# Side-chain changes in a nanobody against a STAS-like protein

The target was a STAS-like domain-containing protein from Burkholderiaceae: MSAEALILSEVEMVRDDTAHAVTPPKGFYGTRSRAFEFRDQIEHLLDSEAQRIIIEFDGVSATQSFIDELLGVLIVHRGAETVRRLVFKGCSDDLKAIIGFVLNDRIEQLEDANAMRSRH

The starting binder was a nanobody (VHH): EVQLVESGGGLVQAGGSLRLSCAASGFLIELAVLGWYRQAPGKQRVVVASIRAFDRTDYPDSVKGRFTISRDNAKNTVYLQMNSLKPEDTAVYYCAKIYVRDLDEPSHWGQGTQVTVSS

Predicted starting complex, target first:
């Protein structure tokens, strides 16, 4: 089952009344500070009973810095398993590459930190 | 800890097919960069398939159209479907977790599984 197929299945599932979404307005997001309000919205939903949080990226372009503050910092604070509660919709190919890099890099950072502690 | 365990290797006649599996533990495969490598006797390990976030895949020309990498996130497992096998595909096949910052530098390897293609 591909990641794209899983995302499409999640979209069909989250159409019910319990669906929760964060939708940054269309445009370009170039700085970390632009991410703060949207990350706060995601964190609020993660603290609720929502099983999946949809992040609508249709019409959105962003830098690595914005995506790291929005998503990278999120998983550092809440743990790598948090990724399984997120659904990314409407991503351009460039944005998919940025999200993939940021999340994977932060997950590897967390894994490396745990491995170094375990060796002592 | 990260662990990768390959299975599914064996002896197969030329023109045949084989599916390799790689059970991953200690990390989430959904966004990881994962690859299949092979090593023929006396040669270096070379990549034959890679997969990254959003199931973006890449293959060298030597296997393109014959090999398919995929993953099942629910089972935390990566697959290599090998079709139209040739004797030159004979090698030990390794599953690897690849650094996102340097795609030529795997961070972790499995033990390998032997694939032998007879003519």
């Amino acid at each position: 089952m591909s990641a794209e197929a899983l995302i499409l299945s999640e979209v069909e599932m989250v159409r019910d009344d319990t669906a929760h979404a964060v939708t940054p307005p269309k445009g370009f997001y170039g700085t970390r500070s632009r991410a703060f309000e949207f990350r706060d919205q995601i964190e609020h939903l993660l603290d609720s009973e929502a099983q999946r949080i949809i992040i609508e990226f249709d019409g959105v372009s962003a830098t690595q810095s914005f995506i790291d503050e929005l998503l990278g910092v999120l998983i550092v604070h809440r743990g790598a398993e948090t990724v399984r509660r997120l659904v990314f919709k409407g991503c351009s190919d460039d944005l998919k590459a940025i999200i993939g890099f940021v999340l994977n890099d932060r997950i590897e950072q967390l894994e490396d930190a745990n491995a170094m502690r375990s060796r002592h | 800890e990260v662990q990768l365990v390959e299975s599914g290797g064996g002896l197969v006649q030329a023109g045949g097919s084989l599916r390799l599996s790689c059970a991953a533990s200690g990390f989430l495969i959904e966004l990881a960069v994962l690859g299949w490598y092979r090593q023929a006797p006396g040669k270096q390990r070379v990549v034959v398939a890679s997969i990254r976030a959003f199931d973006r895949t890449d293959y060298p020309d030597s296997v393109k159209g014959r090999f398919t990498i995929s993953r099942d996130n629910a089972k935390n497992t990566v697959y290599l479907q090998m079709n139209s096998l040739k004797p030159e595909d004979t090698a030990v096949y390794y599953c690897a977790k690849i650094y996102v910052r340097d795609l030529d530098e795997p961070s972790h390897w499995g033990q390998g599984t032997q694939v032998t293609v007879s003519s």

The site was mostly helical. It combined hydrophobic target residues, including V83, F88, I99, F101, L103 and I107, with the basic R84 and K96 and an acidic stretch formed by D105, E108, E111 and D112. The nanobody faced it with the loops CDR1, CDR2 and CDR3.

Every structure and every gain, loss or neutral effect described here was a computational estimate, not a measurement. Residues are numbered sequentially along each chain, without an antibody numbering scheme.

## 1. F54→H

With F54→H in the binder's CDR2, predicted affinity decreased sharply. Phenylalanine had rested against target F88, K96 and I99, whereas the histidine variant could not be placed reliably. A smaller, more polar ring probably suited this largely nonpolar patch poorly.

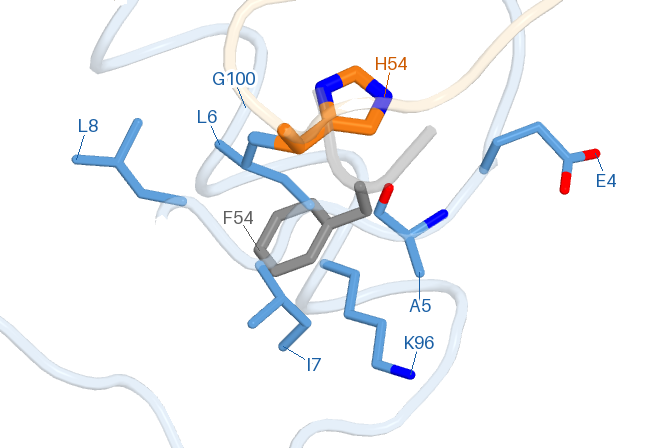
F54→H near target L8, K96 and G100, with the old side chain in gray, the new one in orange and target residues in blue. Dashes in these pictures mark polar contacts in a single prediction; the discussion ignores those that don't recur across predictions.

## 2. L28→W

The CDR1 change L28→W left predicted affinity about level with the start and was not kept. Tryptophan preserved leucine's contacts with target A80 and E81 and added R84, but binder E30 stopped packing against R84. The gain and loss may have cancelled.

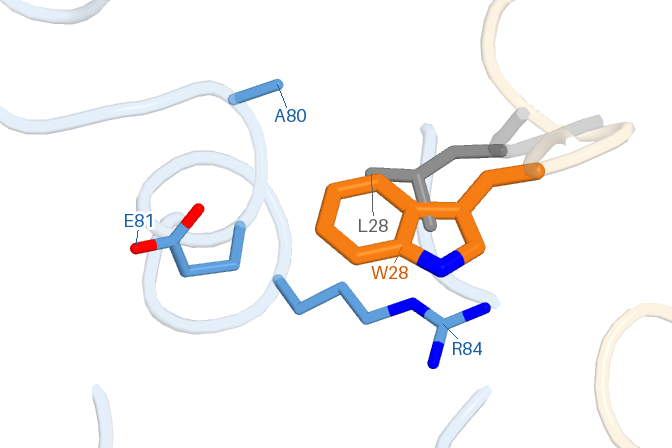
L28→W beside target A80, E81 and R84.

## 3. R56→D

R56→D, in CDR2, was roughly neutral in the calculation, so arginine stayed. It had only grazed target D93, K96 and A97, and aspartate made no consistent contact. Such a peripheral position could plausibly absorb a charge reversal.

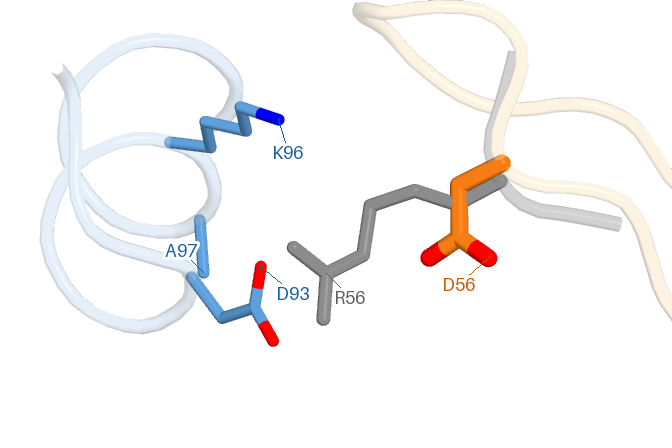
R56→D with target D93, K96 and A97.

## 4. R101→W

In CDR3, R101→W greatly underperformed the starting design in silico. Arginine had lain against target F101 and formed a salt bridge with D105. Tryptophan offered a broad surface but no positive charge, a possible reason why the variant had no dependable binding geometry.

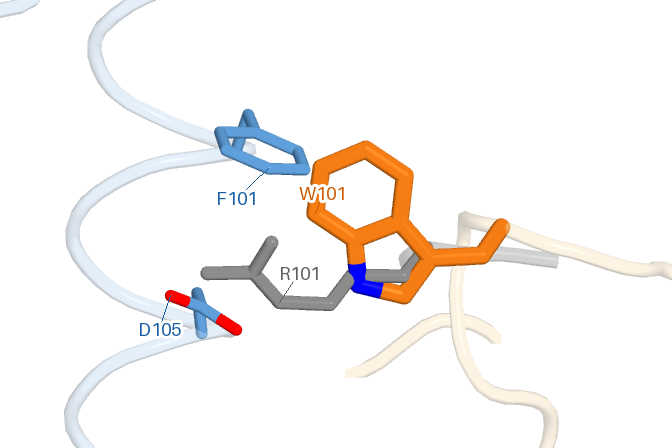
R101→W overlaid on the starting pose, beside target F101 and D105.

## 5. K97→V

The calculation strongly disfavored K97→V, also in CDR3. Lysine had formed salt bridges with target E108 and E111, and the short, uncharged valine could reproduce neither. The variant's placement was uncertain, so this explanation remained an inference.

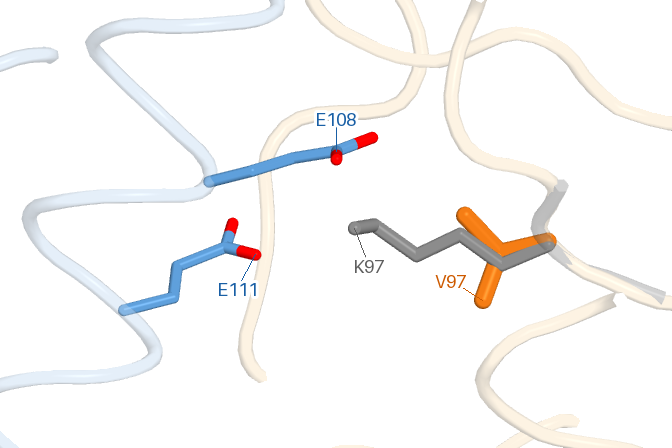
K97→V superimposed on the starting pose, with target E108 and E111.

## 6. K97→F

K97→F caused a large decrease in predicted affinity, and no reliable complex emerged. Phenylalanine was bulkier than valine but equally unable to pair with target E108 and E111, suggesting that hydrophobic size was no substitute for lysine.

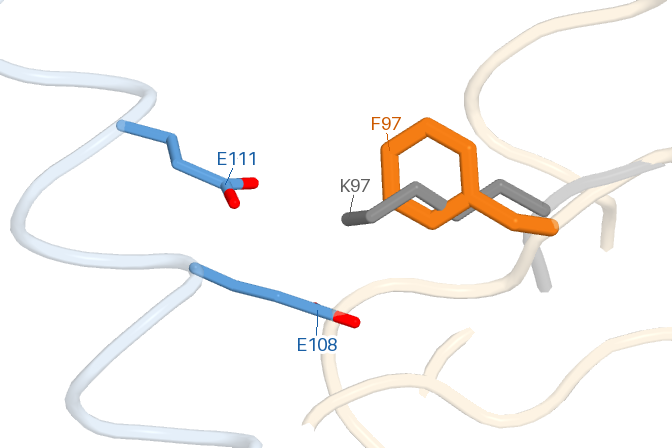
K97→F laid onto the starting pose near target E108 and E111.

## 7. K97→N

K97→N fell far below the start in silico, again without a trustworthy pose. Asparagine could in principle donate hydrogen bonds to the target glutamates, but it lacked lysine's reach and charge. Polarity alone appeared insufficient.

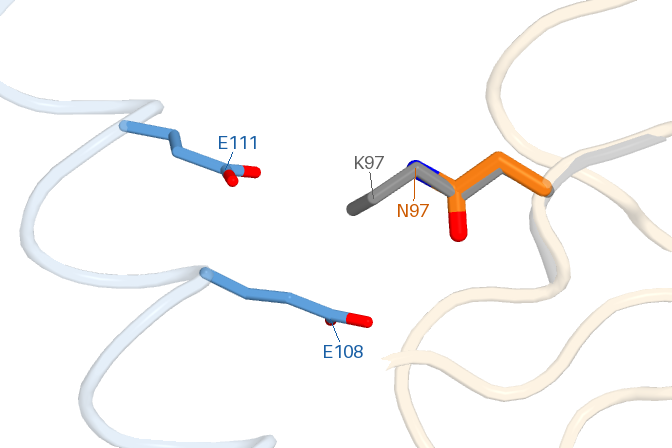
K97→N and target E108 and E111, overlaid on the starting pose.

## 8. F54→W

Back in CDR2, F54→W made little difference to predicted affinity and was not carried forward. Tryptophan retained target F88 and K96, traded I99 for L8 and S9, and hydrogen-bonded to the K96 backbone. Elsewhere, binder V100 gained packing against target E108, while binder E30 lost its packing against target R84. The patch seemed to accept a larger aromatic ring without rewarding it.

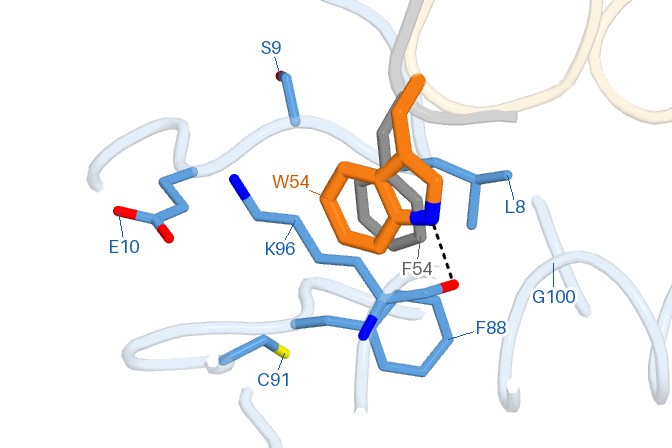
F54→W among target L8, S9, F88 and K96.

## 9. F54→A

Predicted affinity dropped steeply with F54→A. Alanine removed the ring that had covered target F88, K96 and I99, and the binding arrangement became uncertain. A methyl group was probably too small to fill that space.

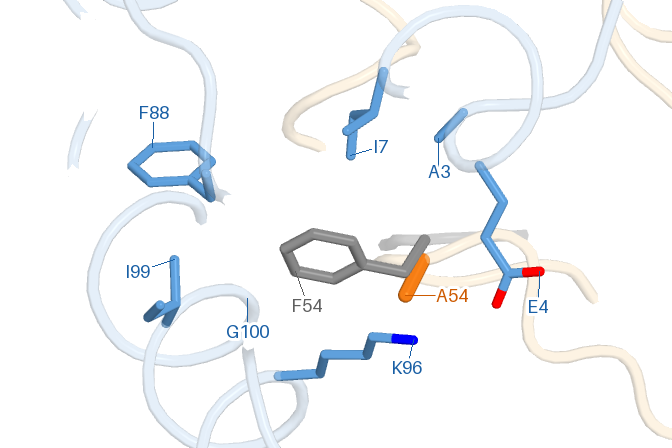
F54→A placed on the starting pose near target F88, K96 and I99.

## 10. F54→T

F54→T was heavily disfavored by the calculation, which gave no convincing placement. Small, polar threonine presumably could not replace the ring against target F88 and I99. Of the replacements tried here, only tryptophan matched phenylalanine, pointing to a need for a large, hydrophobic aromatic surface.

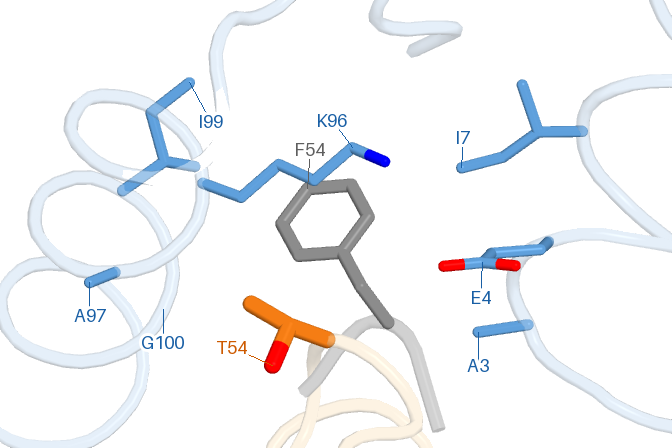
F54→T overlaid on the starting pose, with target K96, A97 and I99.

## 11. L31→R

The CDR1 change L31→R underperformed by a wide margin in silico, leaving the start as the best design so far. Leucine had nestled against target V83 and L103. The variant could not be positioned with confidence, but burying a charge between those nonpolar residues would likely be costly.

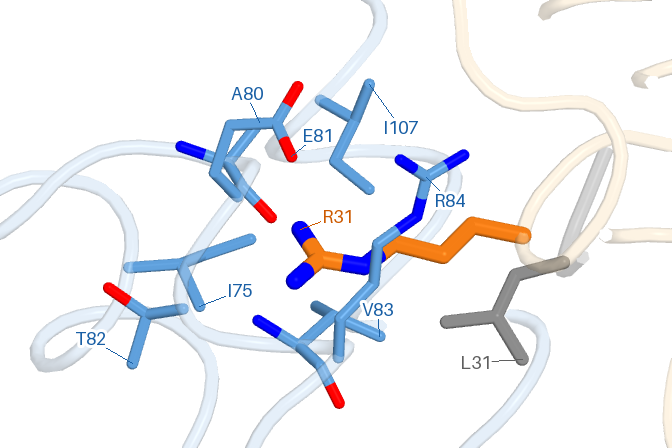
L31→R superimposed on the starting pose near target V83, R84 and I107.

## 12. L31→I

With L31→I, predicted affinity increased, and this variant became the best design so far. Packing shifted from target V83 and L103 to L8 and I107, and the backbone of binder I31 formed a hydrogen bond to target N104.

Binder R56 also settled against target A97, while packing was lost between binder L28 and target E81 and between binder E30 and target R84. Isoleucine, similarly hydrophobic but branched closer to the backbone, may have seated the loop more favorably.

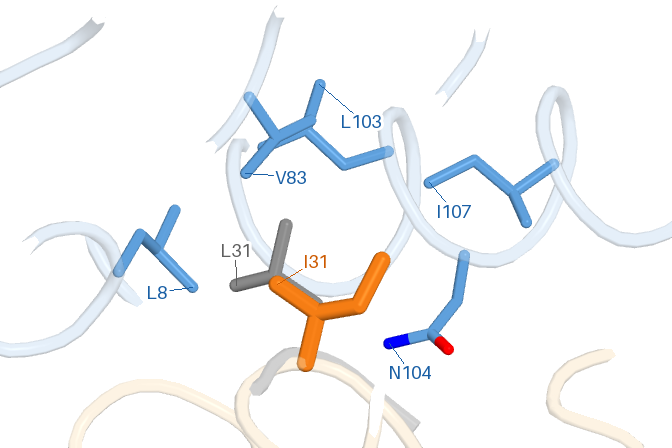
L31→I among target L8, V83, L103, N104 and I107.

## 13. Y99→D

Adding the CDR3 change Y99→D to the I31 design decreased predicted affinity. Tyrosine had leaned on target E108, whereas aspartate put a negative charge beside it, probably causing repulsion. Backbone hydrogen bonds from binder I31 to target N104 and from binder V100 to target E108 also disappeared. New salt bridges to E108 from binder K97 and R101 evidently did not compensate.

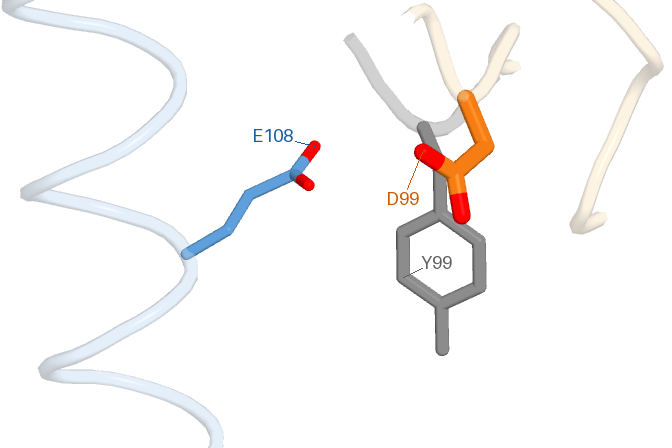
Y99→D next to target E108.

## 14. R101→W

R101→W, this time in the I31 design, was strongly disfavored by the calculation. Tryptophan still touched target D105 and hydrogen-bonded to it, but arginine's salt bridge was gone. This suggested that a neutral hydrogen bond could not stand in for the charge pair.

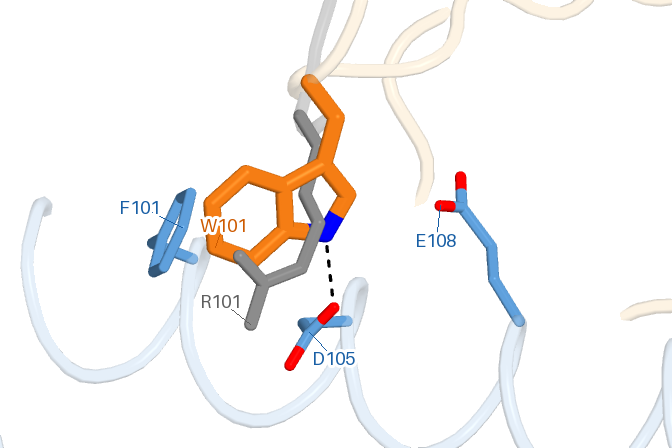
R101→W with target F101, D105 and E108.

## 15. K97→Y

K97→Y greatly underperformed the best design so far in silico. Lysine had paired with target E111 in that design, and the tyrosine variant yielded no well-defined complex. All four replacements at this position had removed a positive charge near the acidic stretch, a plausible common cause of their losses.

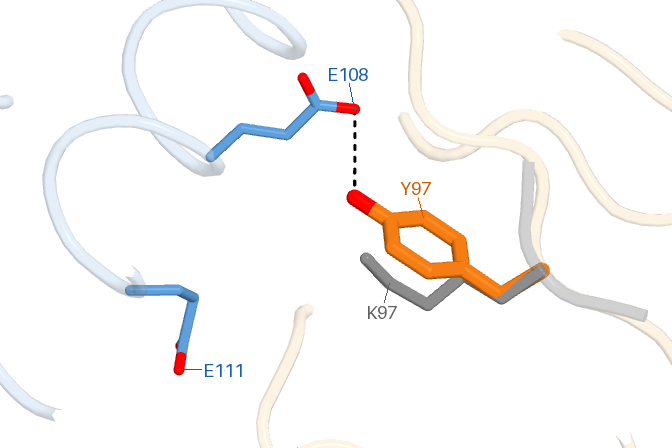
K97→Y near target E108 and E111.

## 16. I29→F

The calculation favored I29→F in CDR1, and it was carried forward with I31. Isoleucine had made no lasting target contact, and phenylalanine only brushed target R84, so direct contacts did not explain the gain. Neighboring binder L28 newly reached target V83, which may have reflected a change in loop shape.

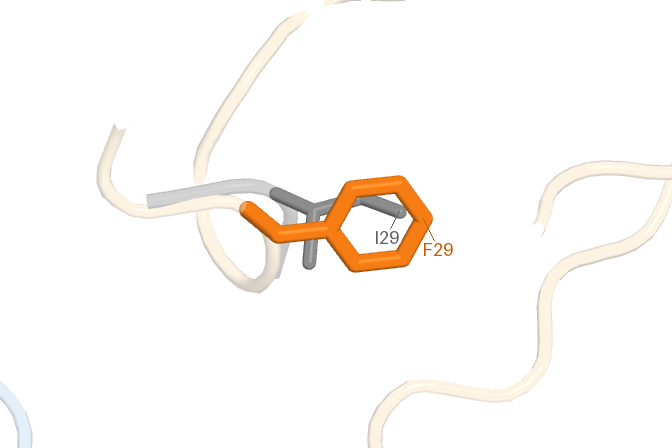
I29→F, with no target residue close enough to be drawn.

## 17. L28→F

L28→F outperformed the design carrying F29 and I31 in silico and was kept. Leucine had contacted target V83 and R84. Phenylalanine held both, extended to A80 and I107, and hydrogen-bonded through its backbone to target E111. Fuller coverage of this nonpolar patch probably helped, although size alone was no guarantee: tryptophan had been neutral here in the starting loop.

Binder R56, Y99 and R101 also gained packing against target K96, D112 and F101, respectively. Binder K97 lost its salt bridge to target E111, so that particular pairing could not fully explain the sensitivity of position 97.

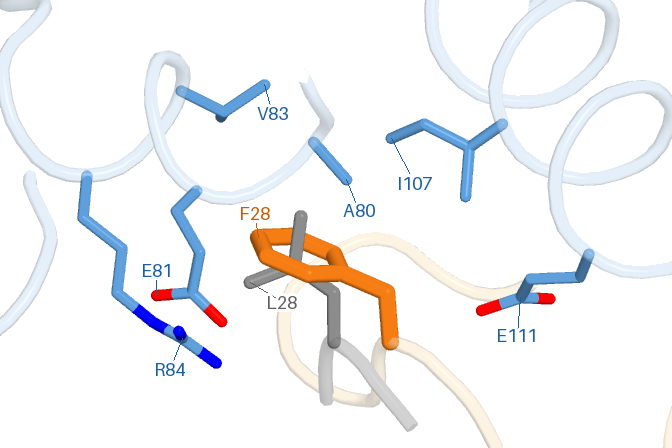
L28→F among target A80, V83, R84, I107 and E111.

## 18. R101→Y

R101→Y lowered predicted affinity far below that of the best design so far. Tyrosine stayed against target F101 but lost both the packing and the salt bridge with D105. Binder I31 lost its hydrogen bond to target N104, and binder R56 and Y99 lost their new packing, although binder K97 gained a salt bridge to target E108. As with tryptophan, an aromatic ring seemed unable to replace arginine's charge.

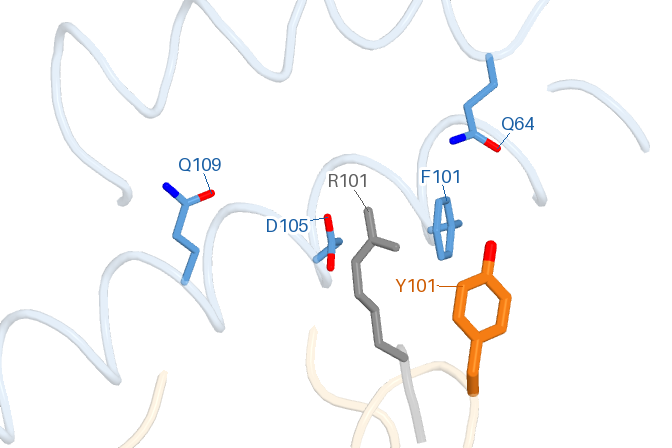
R101→Y with target F101, D105 and Q109.

## The resulting design and the target's preferences

The best design overall combined L28→F, I29→F and L31→I, and far outperformed the start in silico: EVQLVESGGGLVQAGGSLRLSCAASGFFFEIAVLGWYRQAPGKQRVVVASIRAFDRTDYPDSVKGRFTISRDNAKNTVYLQMNSLKPEDTAVYYCAKIYVRDLDEPSHWGQGTQVTVSS

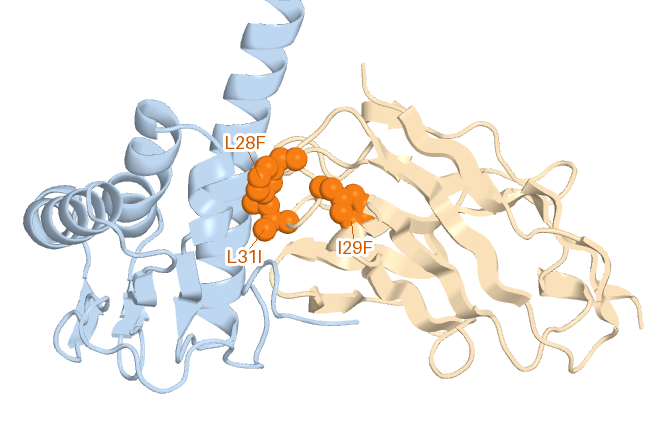
The whole final complex, with the target in pale blue, the binder in pale orange and the side chains that differ from the start as orange spheres.

In this confidently modelled interface, the predictions favored a hydrophobic CDR1. Binder F28 covered target A80, V83, R84 and I107, while binder I31 finally lay against target L103 and N104, keeping its backbone hydrogen bond. Phenylalanine was also favored at binder position 29, perhaps indirectly. In CDR2, the calculation preferred a large aromatic residue at position 54, where phenylalanine met target L8, F88, K96 and I99.

Along the target's acidic stretch, the predictions favored a positively charged CDR3, with R101 paired to target D105 and lysine retained at position 97, even without a final salt bridge. Binder Y99 rested on target E108 and hydrogen-bonded to D112. Binder E30 paired with target R84, and binder V100 contacted target F101, N104 and D105, but neither position was varied.

The calculation disfavored small or polar residues at binder position 54, arginine at 31, aspartate at 99, and every uncharged replacement tried at 97 or 101.